Q: The target is large ribosomal subunit protein uL11B/uL11C from Bacillus cereus, and the binder is a nanobody, numbered sequentially along its chain.

Target: MAKKVLKVVKIQLPAGKANPAPPVGTVLGPTGVNIMMVCKEYNALTQGQAGMIIPAEITIYEDRSFSMKIKTAPVAELLKREAGISKGSGEPNKSKIGSITEEKLREIAEYKFPDMNAASVEAAMRTIEGTARSMGITVQK

Starting design: QLQLVESGGGLVQAGGSMRLSCAASRNVELWELGWHRQAPGKQRELVAKIHDRQTWYADSVKGRFTISRDNTKNTVYLQMNSLKVEDTAVYYCAALEPQPFKFYWGQGTQVTVSS

How does this design sit?

A: Every structure and binding effect here is a prediction, with no binder made or tested. The nanobody's CDR3 gathers Leu96, Phe101 and Phe103 around target Tyr111. In CDR2, Trp56 lies against target Phe113 and Pro114, while Arg53 forms a salt bridge with target Glu41. The framework joins in, pairing Arg44 with target Glu110 and hydrogen-bonding Trp105 to target Glu107.

Q: What about glycine in place of Leu30 and tyrosine in place of Arg53? The CDR1 leucine rests on target Gln47 and Gly48, and the arginine makes that salt bridge.

A: The calculation disfavors this mutant, so the starting design remains the incumbent, the best so far. No reliable binding arrangement emerges. Glycine offers no side chain for packing and tyrosine no positive charge, so either could be responsible.

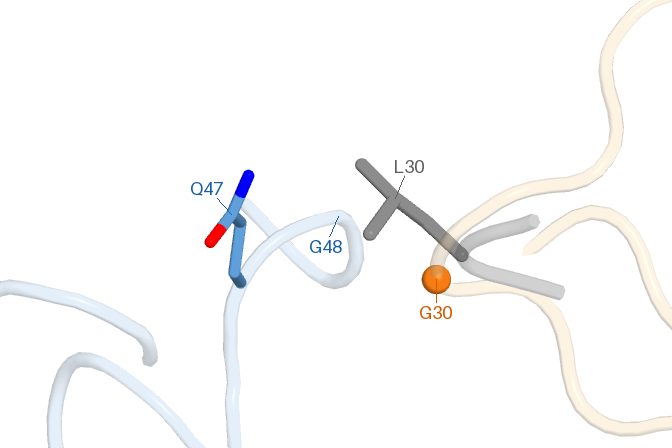
Glycine in place of Leu30 near target Gln47 and Gly48, with the old side chain gray, the new residue orange and the target blue. The close-ups each come from a single predicted structure, whose polar contacts are dashed; only those that persist from model to model count as bonds in the text.

Q: And glutamine in place of Glu32, with methionine in place of Gln54? Glu32, in CDR1, touches target Tyr111; Gln54, in CDR2, packs against target Ile70 and hydrogen-bonds to its backbone.

A: The pair is predicted to be harmful, and the nanobody's placement becomes uncertain. Methionine's side chain cannot reproduce that hydrogen bond, which may matter.

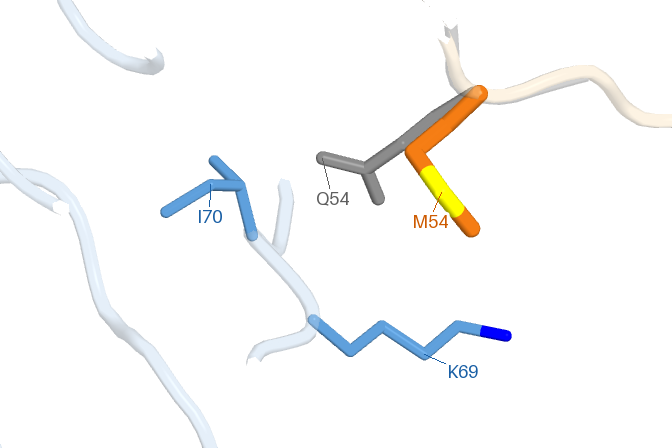
Methionine in place of Gln54, overlaid on the incumbent's pose beside target Lys69 and Ile70.

Q: At those same contacts, what of isoleucine in place of Glu32 and glutamate in place of Gln54?

A: The modelled interaction gets weaker, with no dependable pose. Glutamate keeps glutamine's shape but, like methionine, lacks its hydrogen-bond donor. The accompanying mutations at binder position 32 could equally explain both results.

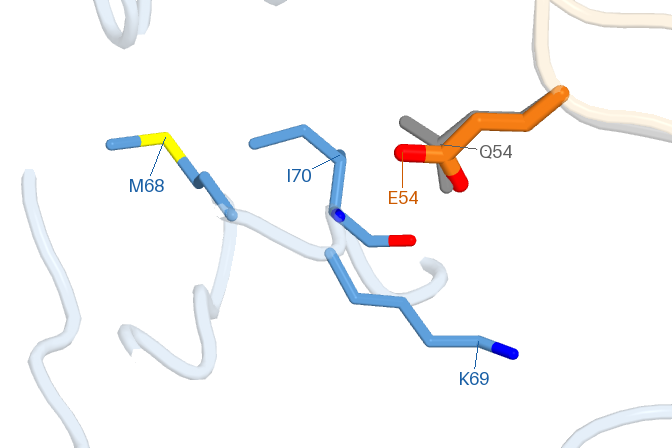
Glutamate in place of Gln54, overlaid on the incumbent's pose near target Met68, Lys69 and Ile70.

Q: Suppose the binder has asparagine in place of Trp56 and arginine in place of Lys102. The tryptophan covers target Phe113 and Pro114, while the CDR3 lysine has no lasting contact.

A: That is predicted to destabilize the complex. The new contacts are unresolved, but a small, polar asparagine probably covers this nonpolar patch less well than a broad ring.

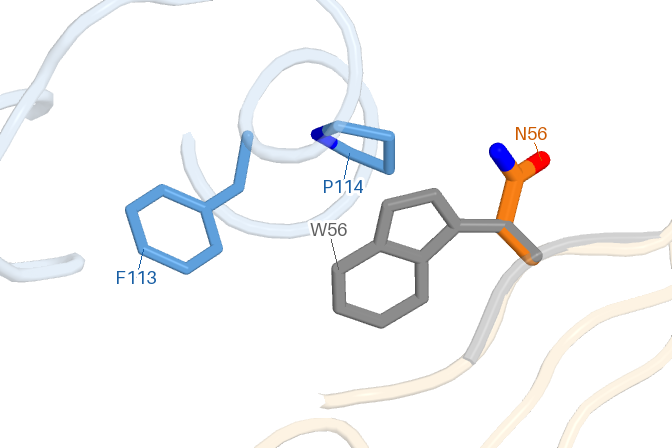
Asparagine in place of Trp56, superimposed on the incumbent's pose by target Phe113 and Pro114.

Q: In CDR3, how about isoleucine in place of Leu96 and arginine in place of Phe101? Both original residues meet target Tyr111, and Phe101 also reaches target Met52, Leu78 and Glu82.

A: This mutant is disfavored by the calculation and cannot be placed with confidence. Arginine may bring charge into a largely hydrophobic site, despite the nearby glutamate, and isoleucine's different branching may fit poorly.

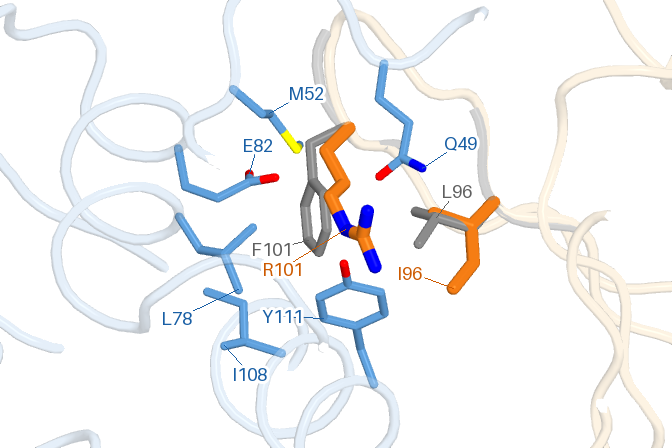
Arginine in place of Phe101 and isoleucine in place of Leu96, overlaid on the incumbent's pose near target Met52, Leu78, Glu82 and Tyr111.

Q: Binder Pro98 sits against target Gly48 and Gln49, and binder Phe103 against target Glu107 and Tyr111. What happens with arginine in place of Pro98 and isoleucine in place of Phe103?

A: The predicted effect is harmful, and no clear pose results. Losing proline might loosen CDR3, while isoleucine lacks a flat face to set against the target's tyrosine.

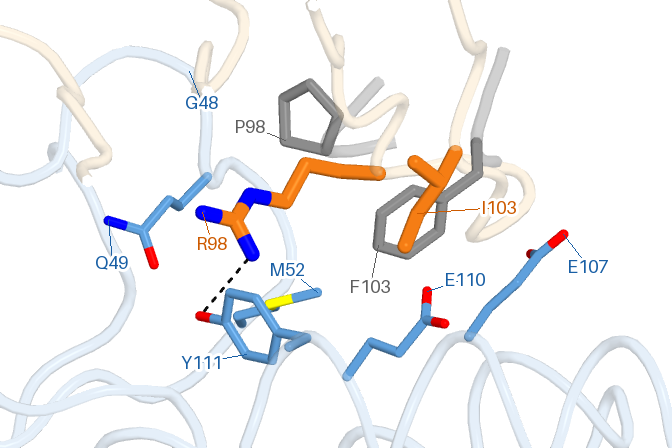
Arginine in place of Pro98 and isoleucine in place of Phe103, with target Gly48, Gln49, Glu107 and Tyr111.

Q: Take glutamine in place of Leu30, by target Gln47 and Gly48, with asparagine in place of Phe103, by target Glu107 and Tyr111.

A: Together they weaken the modelled interaction, leaving its geometry in doubt. Both put amides at nonpolar positions, and amides are probably costlier to withdraw from water.

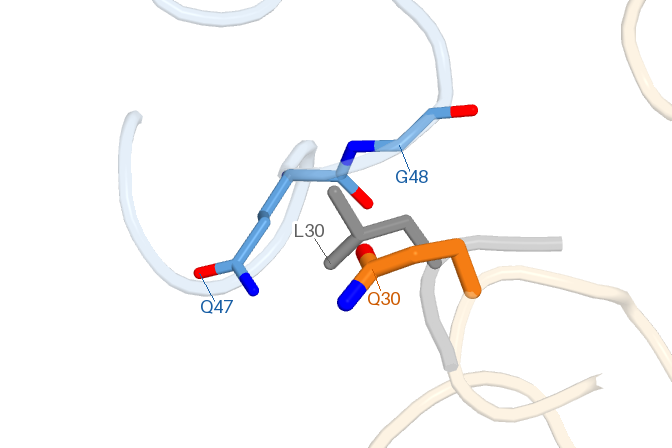
Glutamine in place of Leu30, beside target Gln47 and Gly48.

Q: Both CDR3 phenylalanines touch target Tyr111. What about glutamate in place of Phe101 and leucine in place of Phe103?

A: The complex is predicted to be destabilized. There is no trustworthy structure to inspect, but both rings are gone, and the new negative charge could repel target Glu82.

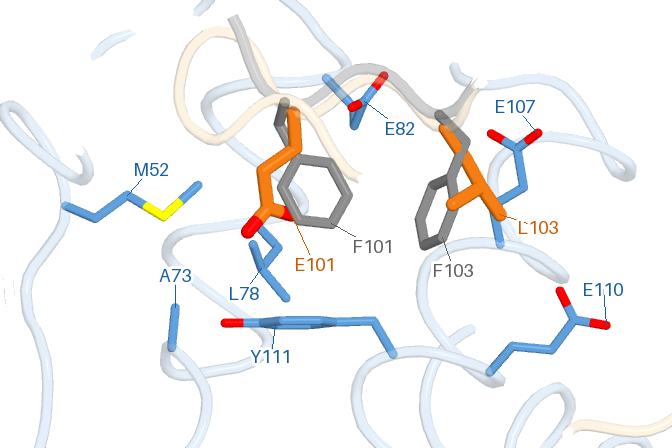
Glutamate in place of Phe101 and leucine in place of Phe103, superimposed on the incumbent's pose near target Leu78, Glu82, Glu107 and Tyr111.

Q: How does tryptophan in place of Glu32 fare with methionine in place of Trp56? The glutamate touches target Tyr111, and the existing tryptophan target Phe113 and Pro114.

A: The calculation disfavors them and settles on no pose. Methionine is hydrophobic, so the patch may need a ring's shape too, though added bulk in CDR1 could also interfere.

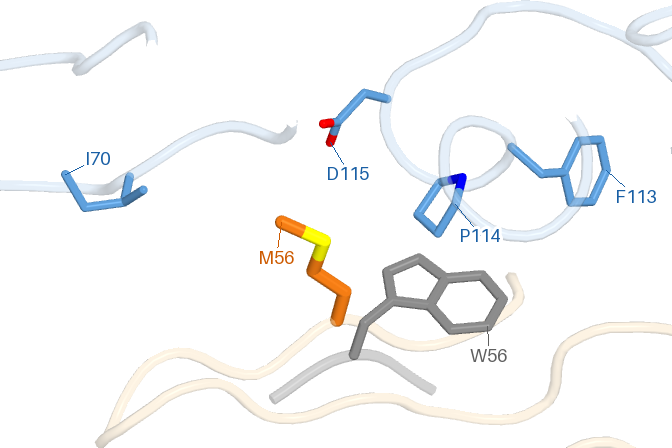
Methionine in place of Trp56, near target Ile70, Phe113 and Pro114.

Q: What if methionine in place of Trp56 comes with alanine in place of Phe103, changing the rings that meet target Phe113 and Tyr111, respectively?

A: This is predicted to be harmful, again without a convincing placement. Shrinking both side chains likely sacrifices packing at two neighboring patches.

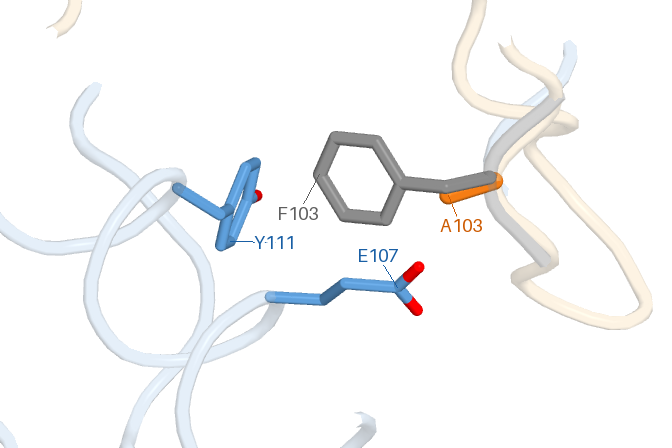
Alanine in place of Phe103, overlaid on the incumbent's pose beside target Glu107 and Tyr111.

Q: In CDR2, His51 lies against target Gln49, and Asp52 grazes target Leu45. What of leucine in place of His51 and valine in place of Asp52?

A: The modelled interaction gets much stronger, and this mutant becomes the incumbent. Val52 packs against target Leu45, while Leu51 only brushes target Leu45 and Gln49. Binder Arg53 gains contact with target Leu45, binder Gln54 reaches target Lys69, and the backbone of binder Pro98 hydrogen-bonds to target Arg81. Binder Glu32 and His36 lose their packing, and binder Lys49 its bond to target Tyr111's backbone. Replacing a carboxylate with a nonpolar group beside a leucine plausibly helps, though the two mutations cannot be separated.

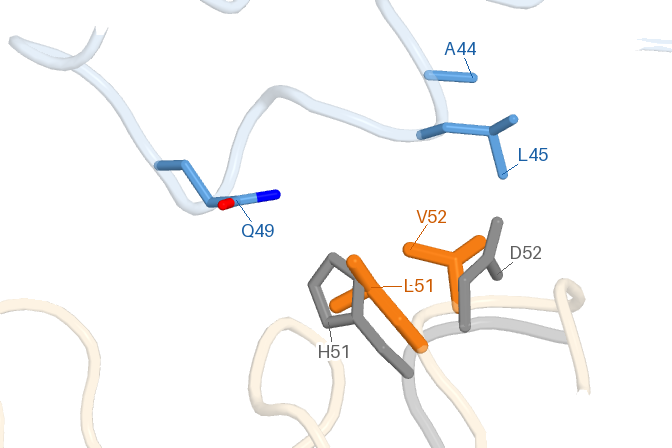
Leucine in place of His51 and valine in place of Asp52, with target Ala44, Leu45 and Gln49.

Q: On that incumbent, consider tyrosine in place of both Arg53 and Phe103. The arginine meets target Glu41 and Leu45; the phenylalanine meets target Glu107, Glu110 and Tyr111.

A: The calculation strongly disfavors this pair and gives no reliable pose. Losing the salt bridge is a plausible cause, although the added CDR3 hydroxyl cannot be judged separately.

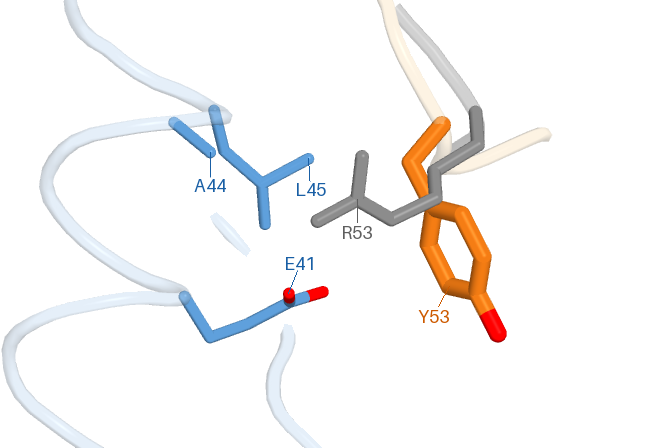
Tyrosine in place of Arg53, superimposed on the incumbent's pose near target Glu41, Ala44 and Leu45.

Q: And at the same sites, histidine in place of Arg53 with valine in place of Phe103?

A: They are predicted to destabilize the complex greatly. His53 touches target Leu45 and hydrogen-bonds to target Glu41, but the salt bridge is gone. Val103 retains only target Glu107. A new bond from binder Phe101's backbone to target Glu82 apparently cannot offset the lost charge pairing and aromatic packing.

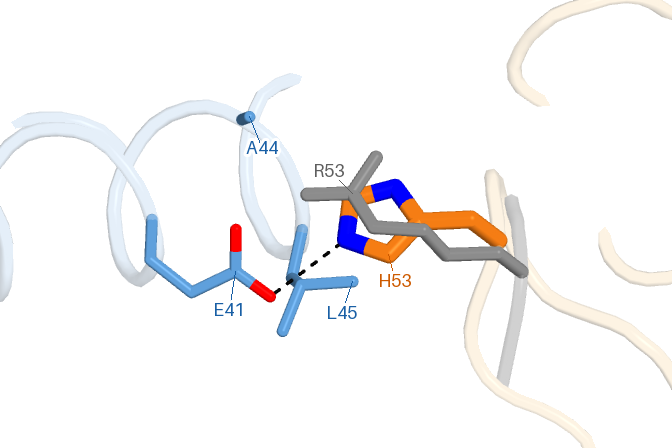
Histidine in place of Arg53, beside target Glu41, Ala44 and Leu45.

Q: What about glycine in place of Val52, which rests on target Leu45, and arginine in place of Lys102, which skims target Lys104 and Glu107?

A: The modelled interaction becomes far weaker. Gly52 makes no steady contact, and Arg102 merely grazes target Glu107. Binder Arg53 and Gln99 also lose their packing against target Leu45 and Arg81, respectively. Uncovering that leucine seems the likeliest cost.

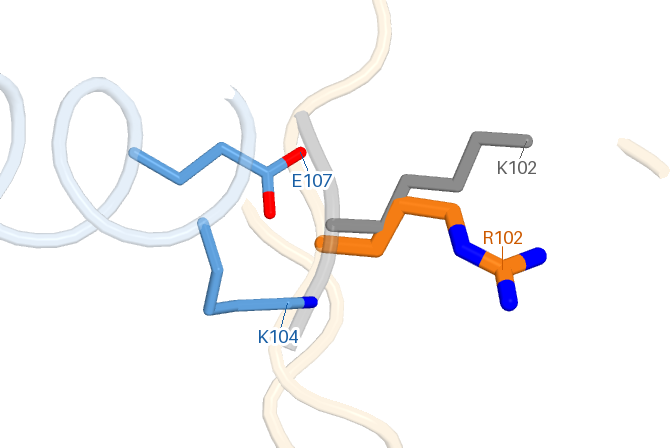
Arginine in place of Lys102, near target Lys104 and Glu107.

Q: Suppose CDR3 has leucine in place of Pro98 and tyrosine in place of Phe103. The proline's backbone bonds to target Arg81, and the phenylalanine touches target Glu107, Glu110 and Tyr111.

A: This is predicted to stabilize the complex, and both mutations join the incumbent. Leu98 packs against target Gln49 and Tyr111. Tyr103 stays against target Glu107 and hydrogen-bonds to target Tyr111's backbone. Binder His36 and Lys49 gain contacts with target Glu110, and binder Leu46 with target Phe113, while binder Arg53 and Gln99 lose some packing. Added nonpolar surface and a partner for the hydroxyl may both contribute. Tyrosine's earlier failure here may therefore reflect its companion mutation.

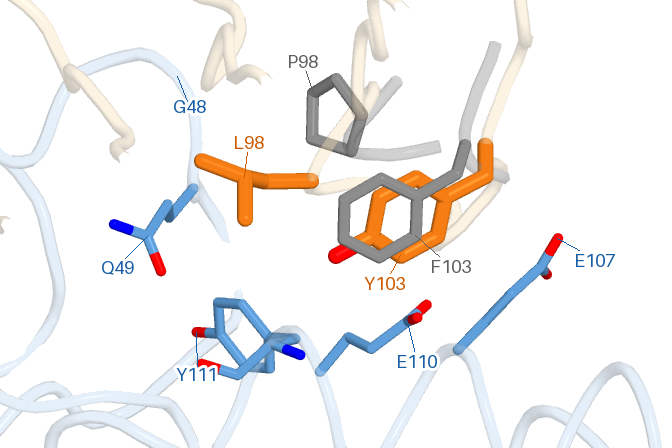
Tyrosine in place of Phe103 and leucine in place of Pro98, with target Gln49, Glu107, Glu110 and Tyr111.

Q: How about alanine in place of Val52, against target Leu45, and phenylalanine in place of Tyr103, which bonds to target Tyr111's backbone?

A: The combination is predicted to be harmful, so the incumbent stands. Ala52 still touches target Leu45, and Phe103 target Glu107, but the hydrogen bond disappears. The recently gained contacts of binder Leu46 and Lys49 go too, although binder Arg44's backbone now bonds to target Arg106. The missing hydroxyl, alanine's smaller surface or both could account for this.

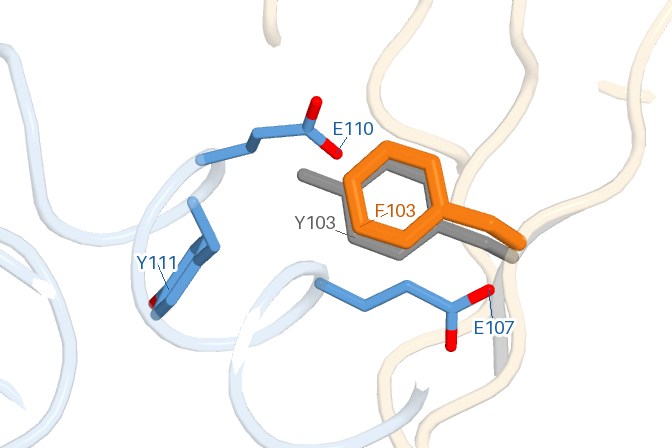
Phenylalanine in place of Tyr103, beside target Glu107, Glu110 and Tyr111.

Q: Which design is best overall?

A: It has leucine in place of His51, valine in place of Asp52, leucine in place of Pro98 and tyrosine in place of Phe103. The calculation strongly favors it over the start and models its interface confidently.

Final design: QLQLVESGGGLVQAGGSMRLSCAASRNVELWELGWHRQAPGKQRELVAKILVRQTWYADSVKGRFTISRDNTKNTVYLQMNSLKVEDTAVYYCAALELQPFKYYWGQGTQVTVSS

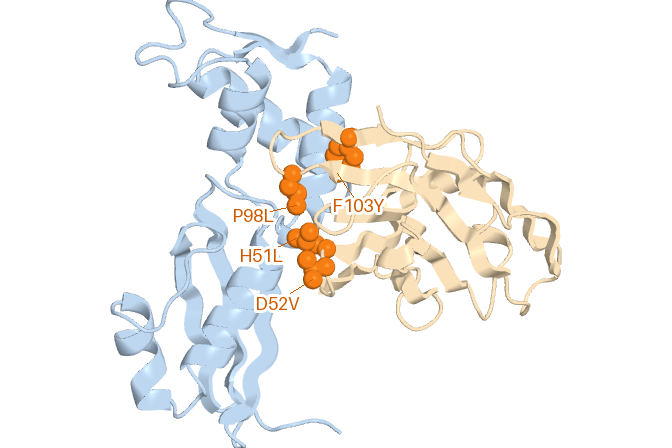
The final complex, with the target pale blue, the binder pale orange and side chains that differ from the start as orange spheres.

Q: What does this target want from a binder?

A: Every mutant pairs two mutations, so single-position preferences are inferences. The predictions favor surrounding target Tyr111 with the binder's Leu96, Leu98, Phe101 and Tyr103, the last adding a hydrogen bond. They also favor binder Trp56 over target Phe113 and Pro114, and nonpolar binder Val52, alongside Leu51, against target Leu45. Polar anchors complete the fit: binder Arg53 pairs with target Glu41, binder Arg44 with target Glu103 and Glu110, and binder Gln54 bonds to target Ile70's backbone. On the binder, the predictions argue against removing the rings at 56 or 103, charging 101, stripping the nonpolar side chains from 30 or 52, and giving up the positive charge at 53 or the amide at 54.